Predicted effects of interface mutations in a minibinder against a DUF309 domain-containing protein

The target is a DUF309 domain-containing protein from Paenibacillus, bound here by a minibinder of 66 residues. All structures and outcomes below are computed by a structure prediction model; no assay has measured any of them.

Target sequence: MTGEKRGEGFHGGGDAGGAQHPAYDEKYARYIALFNFRQAYYECHDEMEELWLEEGRDPFWQGLLQATVALHHWRGGNVSGAVKLFRGAIGKLSRYPAIERGLNVADLLEKSERAMRTLSAWLADWRTAGGDTTKPGELPAAPPFEPFALTVADPRLADLVSETEARLPNTEEESY

The site lies mostly on target helices. Its centre mixes nonpolar and aromatic residues (Trp52, Leu53, Leu65, Val69) with His45, His72, His73 and the acidic Asp46 and Glu49. Basic residues, Arg57 and Lys84, lie towards its edges, and Asn78 sits in a loop.

Starting binder sequence: MEELIKELLEIMRKHPDADDNDKRYVREFAKTRSERGLSELTDALGFSFGDEAYDVILKMREELEK

The two are predicted to dock like this:
Amino acid sequence: MTGEKRGEGFHGGGDAGGAQHPAYDEKYARYIALFNFRQAYYECHDEMEELWLEEGRDPFWQGLLQATVALHHWRGGNVSGAVKLFRGAIGKLSRYPAIERGLNVADLLEKSERAMRTLSAWLADWRTAGGDTTKPGELPAAPPFEPFALTVADPRLADLVSETEARLPNTEEESY
Amino acid sequence: MEELIKELLEIMRKHPDADDNDKRYVREFAKTRSERGLSELTDALGFSFGDEAYDVILKMREELEK
Repeated sequence: MTGEKRGEGFHGGGDAGGAQHPAYDEKYARYIALFNFRQAYYECHDEMEELWLEEGRDPFWQGLLQATVALHHWRGGNVSGAVKLFRGAIGKLSRYPAIERGLNVADLLEKSERAMRTLSAWLADWRTAGGDTTKPGELPAAPPFEPFALTVADPRLADLVSETEARLPNTEEESY
Repeated sequence: MEELIKELLEIMRKHPDADDNDKRYVREFAKTRSERGLSELTDALGFSFGDEAYDVILKMREELEK
């Protein structure tokens, strides 16, 4: 996944002072583009982690990170990990207005809560069926992965996301 | 590295959500001390147990890269 940070490229705040003064950080737009159009949770986690660290570990970015990593773990079959991450994301994001930083946070919360309820119910059934034992085979199949998208509320962010998507490297999105 | 692993496990022990699946990631890294194992641990645990755990994992990364 990740673990290493490359801070040098992001400290290029001078890039933000170009011909336009975008209302939003390009890493945020790239994160959304990767999340929505590529389901590339591994990659967009790296983008958001850099933004989060640069902005002093702001809980808003951390909440987005947790939701992103939760989806990654769900897709990979780590249901208990996904539940924990959704719970953390919901706990952080619920402290913000319905629209925050151009994103429909209320929608993200609703989707995250629904996902967490589905996964928690399965996990309870899985544990009741003896999932903590070493006898697989009789355990219920994990819930199929159901991705969701971030809903962008601010047209300025939507435009930046579209521009950023157009500039994503082809080799990464061709296979998905 | 052993002290960092011990510290991470202690942070997890205090956290109400930690379970045996979480500890498995740490045990696998402790056994292999590999970059892949640390990446999997970071992915699974890095954002689940607060900034204290995240910081210990960063130190583990620094130590591994020596």

In the starting model, binder Phe47 packs among target His45, Glu49, Trp52, Leu65 and Val69, while binder Tyr54 covers Glu49, Trp52, Leu53 and Arg57. Binder Asp51 and Asp55 form salt bridges with target Arg57, and Asp17, Asp19 and Asp22 do so with basic residues including Lys84. The starting binder is the first parent sequence.

1. The first mutant carries Asn21→Leu, in binder helix 2. Asn21 hydrogen-bonds to target Asn78. The mutation is predicted to diminish binding greatly, and the parent sequence stands. The model finds no reliable placement for this mutant, so its new contacts cannot be read. A likely factor is that leucine's nonpolar side chain cannot replace a hydrogen bond to the polar Asn78.

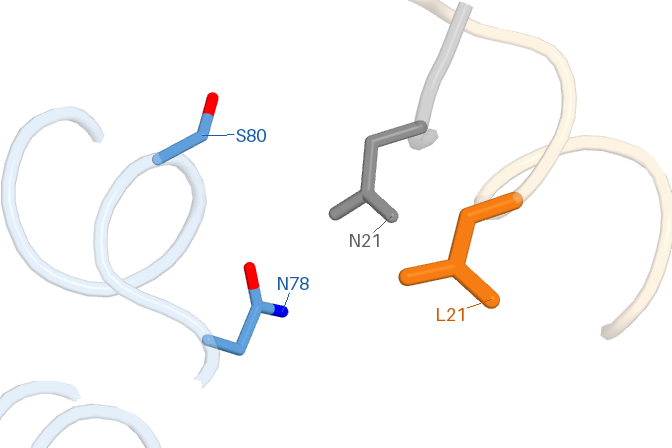
Close-up of Asn21→Leu with target Asn78 and Ser80; the old side chain is gray, the new one orange and the target's residues blue. Dashes in these pictures mark polar contacts in a single prediction; the text follows the consensus of the predictions, so the two can differ.

2. The next mutant combines Asp17→Asn/Tyr25→Phe/Asp43→Glu. In the parent, loop residue Asp17 contacts target Lys84 and forms a salt bridge with Arg87, Tyr25 in helix 2 hydrogen-bonds to Asn78, and Asp43 in helix 3 makes a backbone hydrogen bond to His73. The mutant scores below the parent sequence, which is retained. Asn17 loses the salt bridge, as expected without a charge, and Phe25 only grazes Asn78. Glu43 gains packing on Val69 and a hydrogen bond to His72. The share of each mutation in the loss is unresolved.

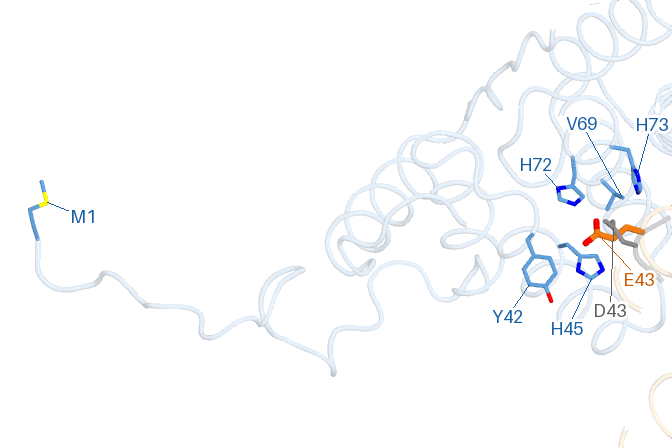
Close-up of Asp43→Glu with target Met1, Tyr42, His45, Val69, His72 and His73.

3. Asp43→Met changes the same helix 3 position alone. The aspartate offers target His73 a backbone hydrogen bond and little else. By the score this mutant is superior, and it becomes the new parent sequence. Met43 keeps the backbone bond and also packs on target Tyr42, His45, Val69 and His72. Nearby, binder Tyr25 now packs on His73, and Arg36 and Ser39 reach Tyr42. The probable reason is that a long nonpolar side chain suits this largely aromatic and nonpolar patch better than a charged one.

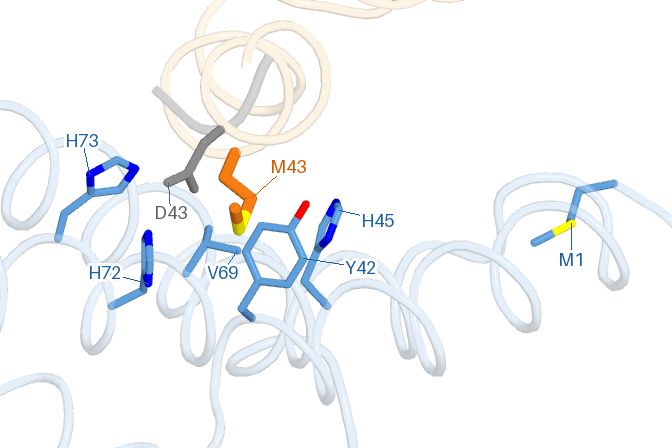
Close-up of Asp43→Met with target Met1, Tyr42, His45, Val69, His72 and His73.

4. Tyr25→Leu/Arg36→Tyr/Glu40→Ser follows, one mutation in helix 2 and two in helix 3. Tyr25 packs on target His73 and hydrogen-bonds to Asn78, Arg36 packs on Tyr42, and Glu40 hydrogen-bonds to His72. There is a predicted loss, and the parent sequence is unchanged. None of the three new side chains holds a steady contact with the target. That shared loss plausibly accounts for the result, though not for how it divides among the mutations.

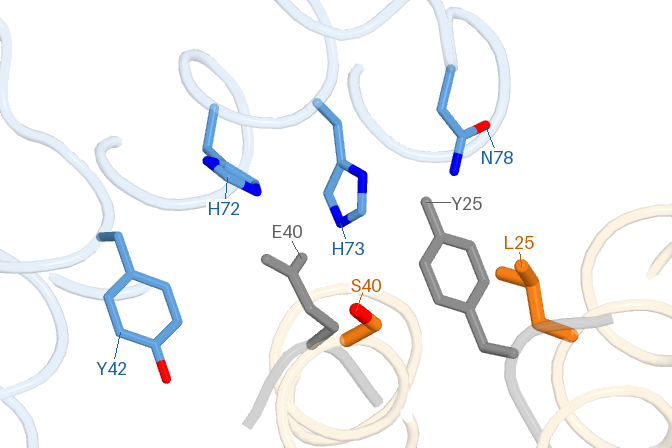
Close-up of Tyr25→Leu and Glu40→Ser with target Tyr42, His72, His73 and Asn78.

5. Leu41→Ala/Met43→Asp/Phe47→Tyr touches helix 3 twice and the following loop once. Leu41 has no steady target contact, Met43 packs on Tyr42, His45, Val69 and His72, and Phe47 fills the pocket around target Trp52. The mutant scores far below the parent sequence, which is kept. Asp43 retains only packing on Val69, whereas Tyr47 keeps much of the old packing and adds a hydrogen bond to His45. The lost packing at 43 is a plausible cause, but this mutant cannot separate the three mutations.

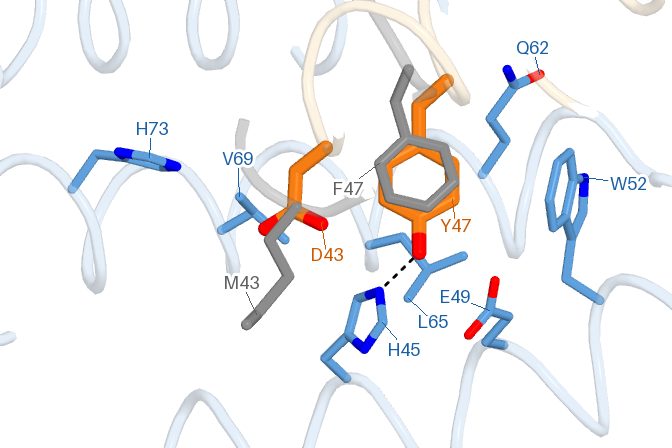
Close-up of Phe47→Tyr and Met43→Asp with target His45, Glu49, Trp52, Gln62, Leu65, Val69 and His73.

6. Phe47→Tyr is now made alone. The phenylalanine packs on target His45, Glu49, Trp52, Leu65 and Val69, with a backbone hydrogen bond to Gln66. The mutation is predicted to boost binding, and Tyr47 enters the parent sequence. Packing on Glu49 and Val69 is given up, but a hydrogen bond to His45 and a second backbone bond, to Gln62, appear. Tyrosine probably suits this mixed pocket because it is both aromatic and polar.

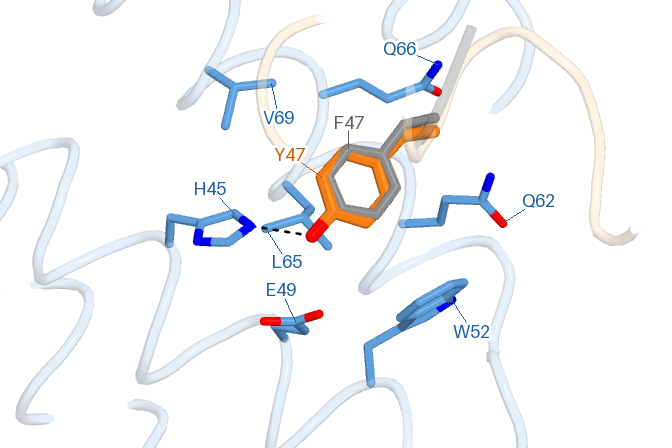
Close-up of Phe47→Tyr with target His45, Glu49, Trp52, Gln62, Leu65, Gln66 and Val69.

7. Met43→Asp, alone, tests helix 3 again, where Met43 packs on target Tyr42, His45, Val69 and His72. By the score the mutant is far inferior, so Met43 stays in the parent. Asp43 keeps the backbone hydrogen bond to His73 but none of the packing, and binder Glu40 loses its bond to His72. A short, charged side chain seems unable to replace methionine's nonpolar contacts.

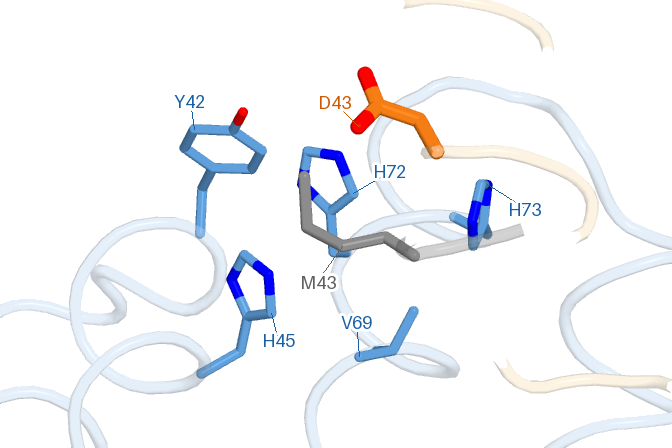
Close-up of Met43→Asp with target Tyr42, His45, Val69, His72 and His73.

8. Ala44→Gln/Tyr47→His/Tyr54→Leu spans helix 3, the loop and helix 4. Ala44 makes a backbone hydrogen bond to target His73, Tyr47 sits in the Trp52 pocket, and Tyr54 packs on Glu49, Trp52, Leu53 and Arg57 while hydrogen-bonding to Glu49. The mutant scores level with the parent sequence, which remains. Gln44 hydrogen-bonds to His73 and Asn78, and His47 to His45 and Gln62; Leu54 retains packing only on Trp52 and Arg57. The new polar contacts may offset what Leu54 loses.

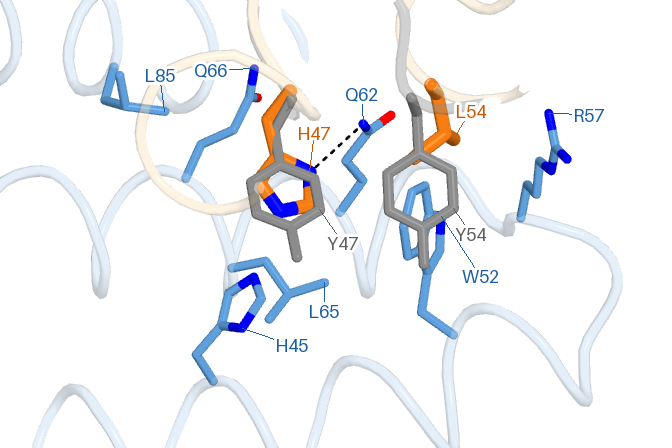
Close-up of Tyr47→His and Tyr54→Leu with target His45, Trp52, Arg57, Gln62, Leu65, Gln66 and Leu85.

9. Tyr54→Ile alters helix 4 alone, at the residue that packs on target Glu49, Trp52, Leu53 and Arg57 and hydrogen-bonds to Glu49. A large predicted loss results, and the parent sequence holds. Ile54 packs only on Trp52 and Arg57, just as Leu54 does in the previous mutant. The contacts at 54 therefore do not explain why the two outcomes differ so much.

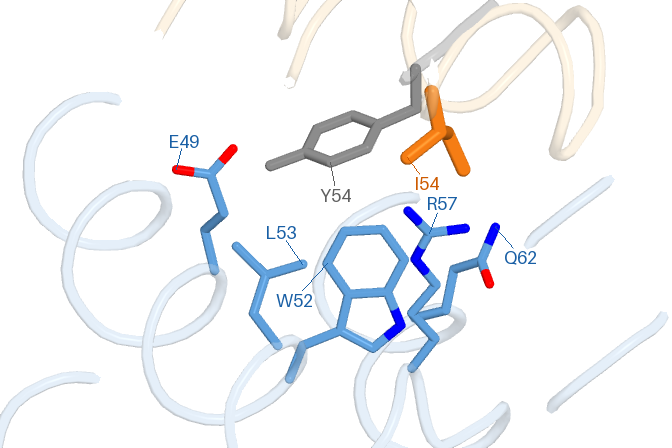
Close-up of Tyr54→Ile with target Glu49, Trp52, Leu53, Arg57 and Gln62.

10. Asp17→Ser/Asp19→Glu/Phe49→Tyr alters three loop residues near target Lys84. In the current parent, Asp17 grazes Lys84, Asp19 forms a salt bridge with it, and Phe49 packs on it. The score barely moves, and the parent sequence is retained. Glu19 keeps its salt bridge and adds contacts with Ser80 and Arg127, but binder Asn21 loses its bond to Asn78 and Asp51 its salt bridge with Arg57. Gains and losses may roughly cancel.

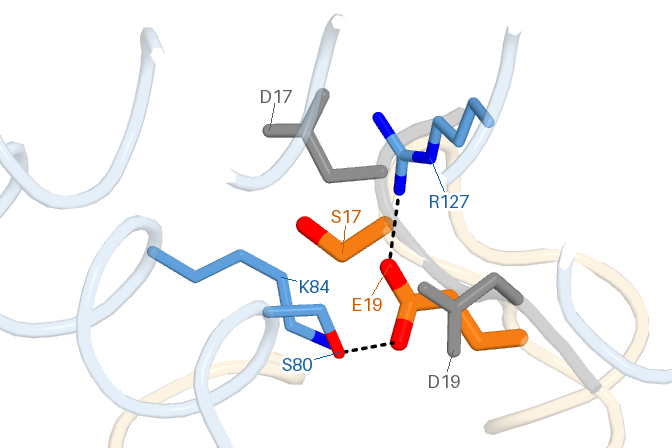
Close-up of Asp19→Glu and Asp17→Ser with target Ser80, Lys84 and Arg127.

11. Tyr25→Phe/Met43→Ala/Phe49→Glu combines positions in helix 2, helix 3 and a loop. Tyr25 hydrogen-bonds to target Asn78, Met43 packs on Tyr42, His45, Val69 and His72, and Phe49 packs on Lys84. The mutant scores far below the parent sequence, which stands. Phe25 shifts to His73, Ala43 reaches only Val69, and Glu49 hardly meets Lys84. Alanine's small size probably contributes, but the mutations are not separated.

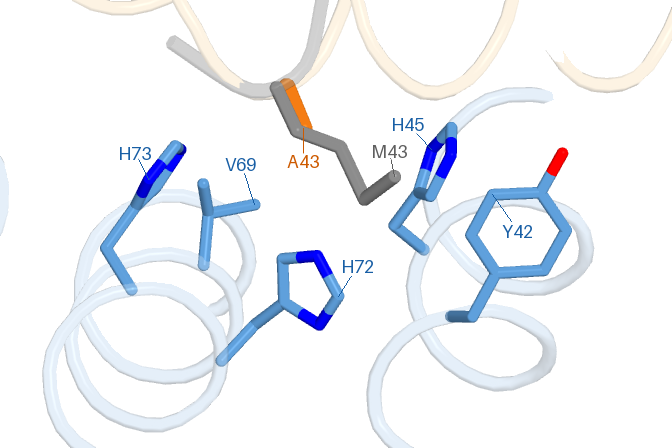
Close-up of Met43→Ala with target Tyr42, His45, Val69, His72 and His73.

12. Tyr54→Trp returns to helix 4, where the tyrosine packs on target Glu49, Trp52, Leu53 and Arg57 and hydrogen-bonds to Glu49. The outcome is practically unchanged, and Tyr54 is kept. Trp54 packs on Glu49, Trp52 and Leu53, without the hydrogen bond, while binder Tyr47 gives up His45 for Glu49 and Val69. A large aromatic side chain appears able to preserve most of this contact.

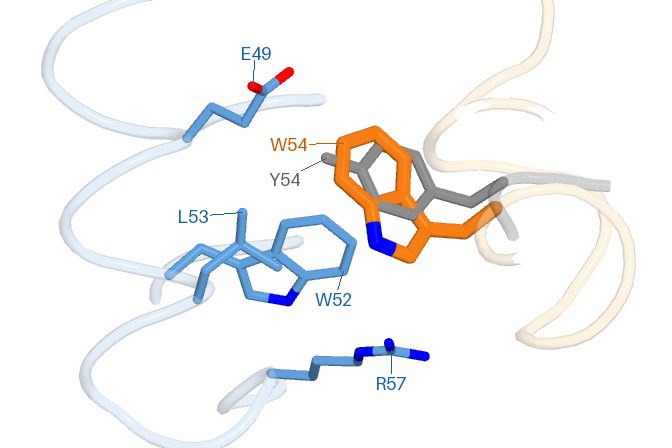
Close-up of Tyr54→Trp with target Glu49, Trp52, Leu53 and Arg57.

13. Asp51→Glu, also in helix 4, alters a residue in a salt bridge with target Arg57. It scores about the same as the parent sequence, which is not replaced. Glu51 maintains the salt bridge, although binder Tyr47 loses its backbone bond to Gln62. The likely explanation is simply that the negative charge is conserved.

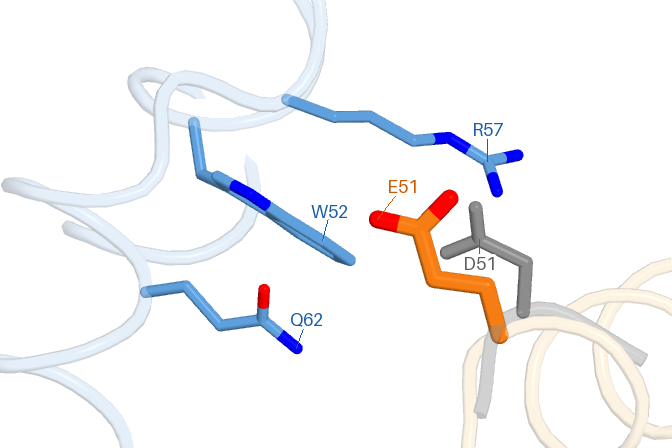
Close-up of Asp51→Glu with target Trp52, Arg57 and Gln62.

14. Asp17→Glu/Ser39→Glu/Tyr54→Phe joins a loop, helix 3 and helix 4. Asp17 barely meets target Lys84, Ser39 packs on and hydrogen-bonds to Tyr42, and Tyr54 covers Glu49, Trp52, Leu53 and Arg57. There is a predicted gain, and all three mutations pass into the parent sequence. Glu39 hydrogen-bonds to His45, though it lies near the like-charged Asp46 and Glu49. Phe54 keeps its packing on Glu49, Trp52 and Leu53, and binder Tyr25 adds a bond to His73. The new polar contacts may help, but no single mutation can claim the gain.

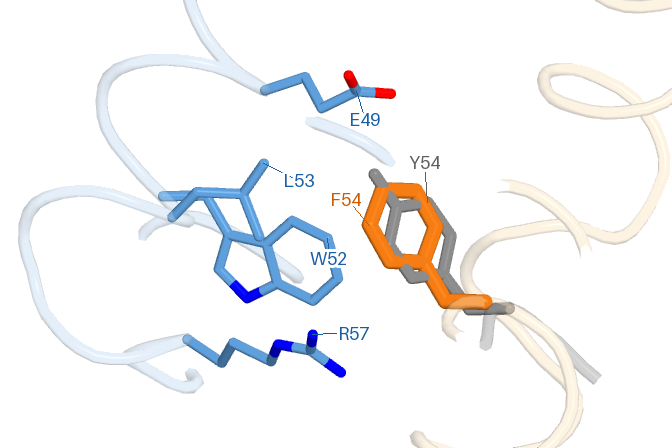
Close-up of Tyr54→Phe with target Glu49, Trp52, Leu53 and Arg57.

15. Ser48→Thr changes a loop residue that hydrogen-bonds to target Gln66. The mutant is neither superior nor inferior by the score, and Ser48 remains. Thr48 makes only marginal contact with Gln66 and Leu85, while binder Glu17 now packs on Lys84. That new contact may compensate for the lost hydrogen bond.

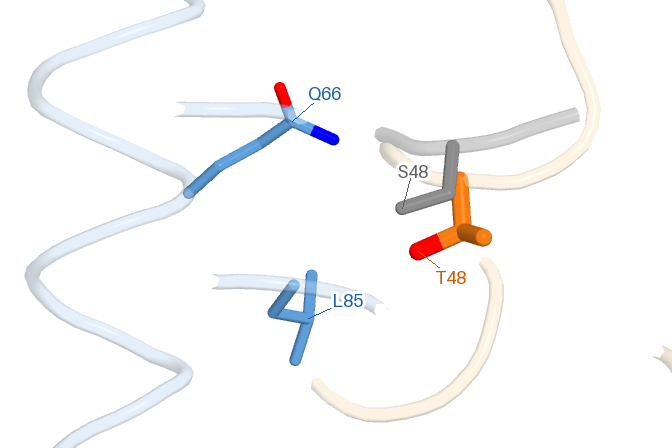
Close-up of Ser48→Thr with target Gln66 and Leu85.

The best design overall is therefore the mutant from paragraph 14, which differs from the starting binder by Asp17→Glu, Ser39→Glu, Asp43→Met, Phe47→Tyr and Tyr54→Phe. It scores far above the start, with a confidently predicted interface.

Final binder sequence: MEELIKELLEIMRKHPEADDNDKRYVREFAKTRSERGLEELTMALGYSFGDEAFDVILKMREELEK

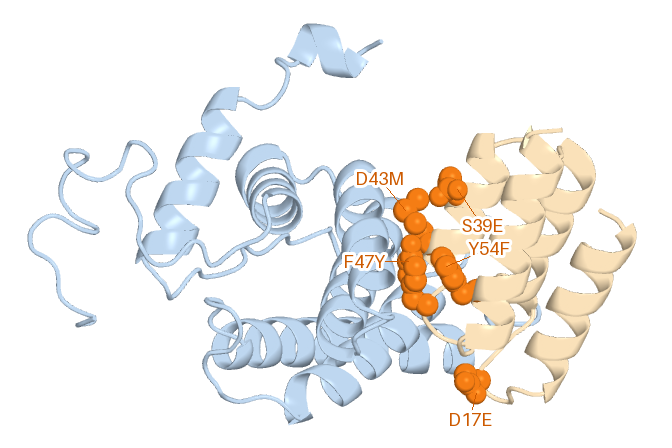
The whole final complex, with the target pale blue, the binder pale orange and the side chains that differ from the start shown as orange spheres.

What this target wants from a binder

The predictions favor a nonpolar and aromatic core edged with matched polar and charged contacts. Binder position 43 calls for a long nonpolar side chain against target Tyr42, His45, Val69 and His72: methionine is clearly preferred to aspartate, while glutamate and alanine appear only in combinations that lose. At 47, tyrosine is favored over phenylalanine; histidine is seen only in a combination that scores level.

Position 54 favors a large aromatic residue over target Trp52 and Leu53. Tyrosine and tryptophan score alike, and phenylalanine belongs to a winning combination. Isoleucine is best avoided; leucine remains uncertain, having been tried only alongside other mutations.

Asparagine at 21 suits target Asn78, and leucine there should be avoided. Tyrosine at 25 is a sensible choice, since every combination replacing it loses, though its own effect is never isolated. An acid at 51 matches target Arg57, and aspartate and glutamate serve equally well. An acid at 19 similarly pairs with Lys84. Serine and threonine are interchangeable at 48. The separate merits of glutamate at 17 and 39 remain open.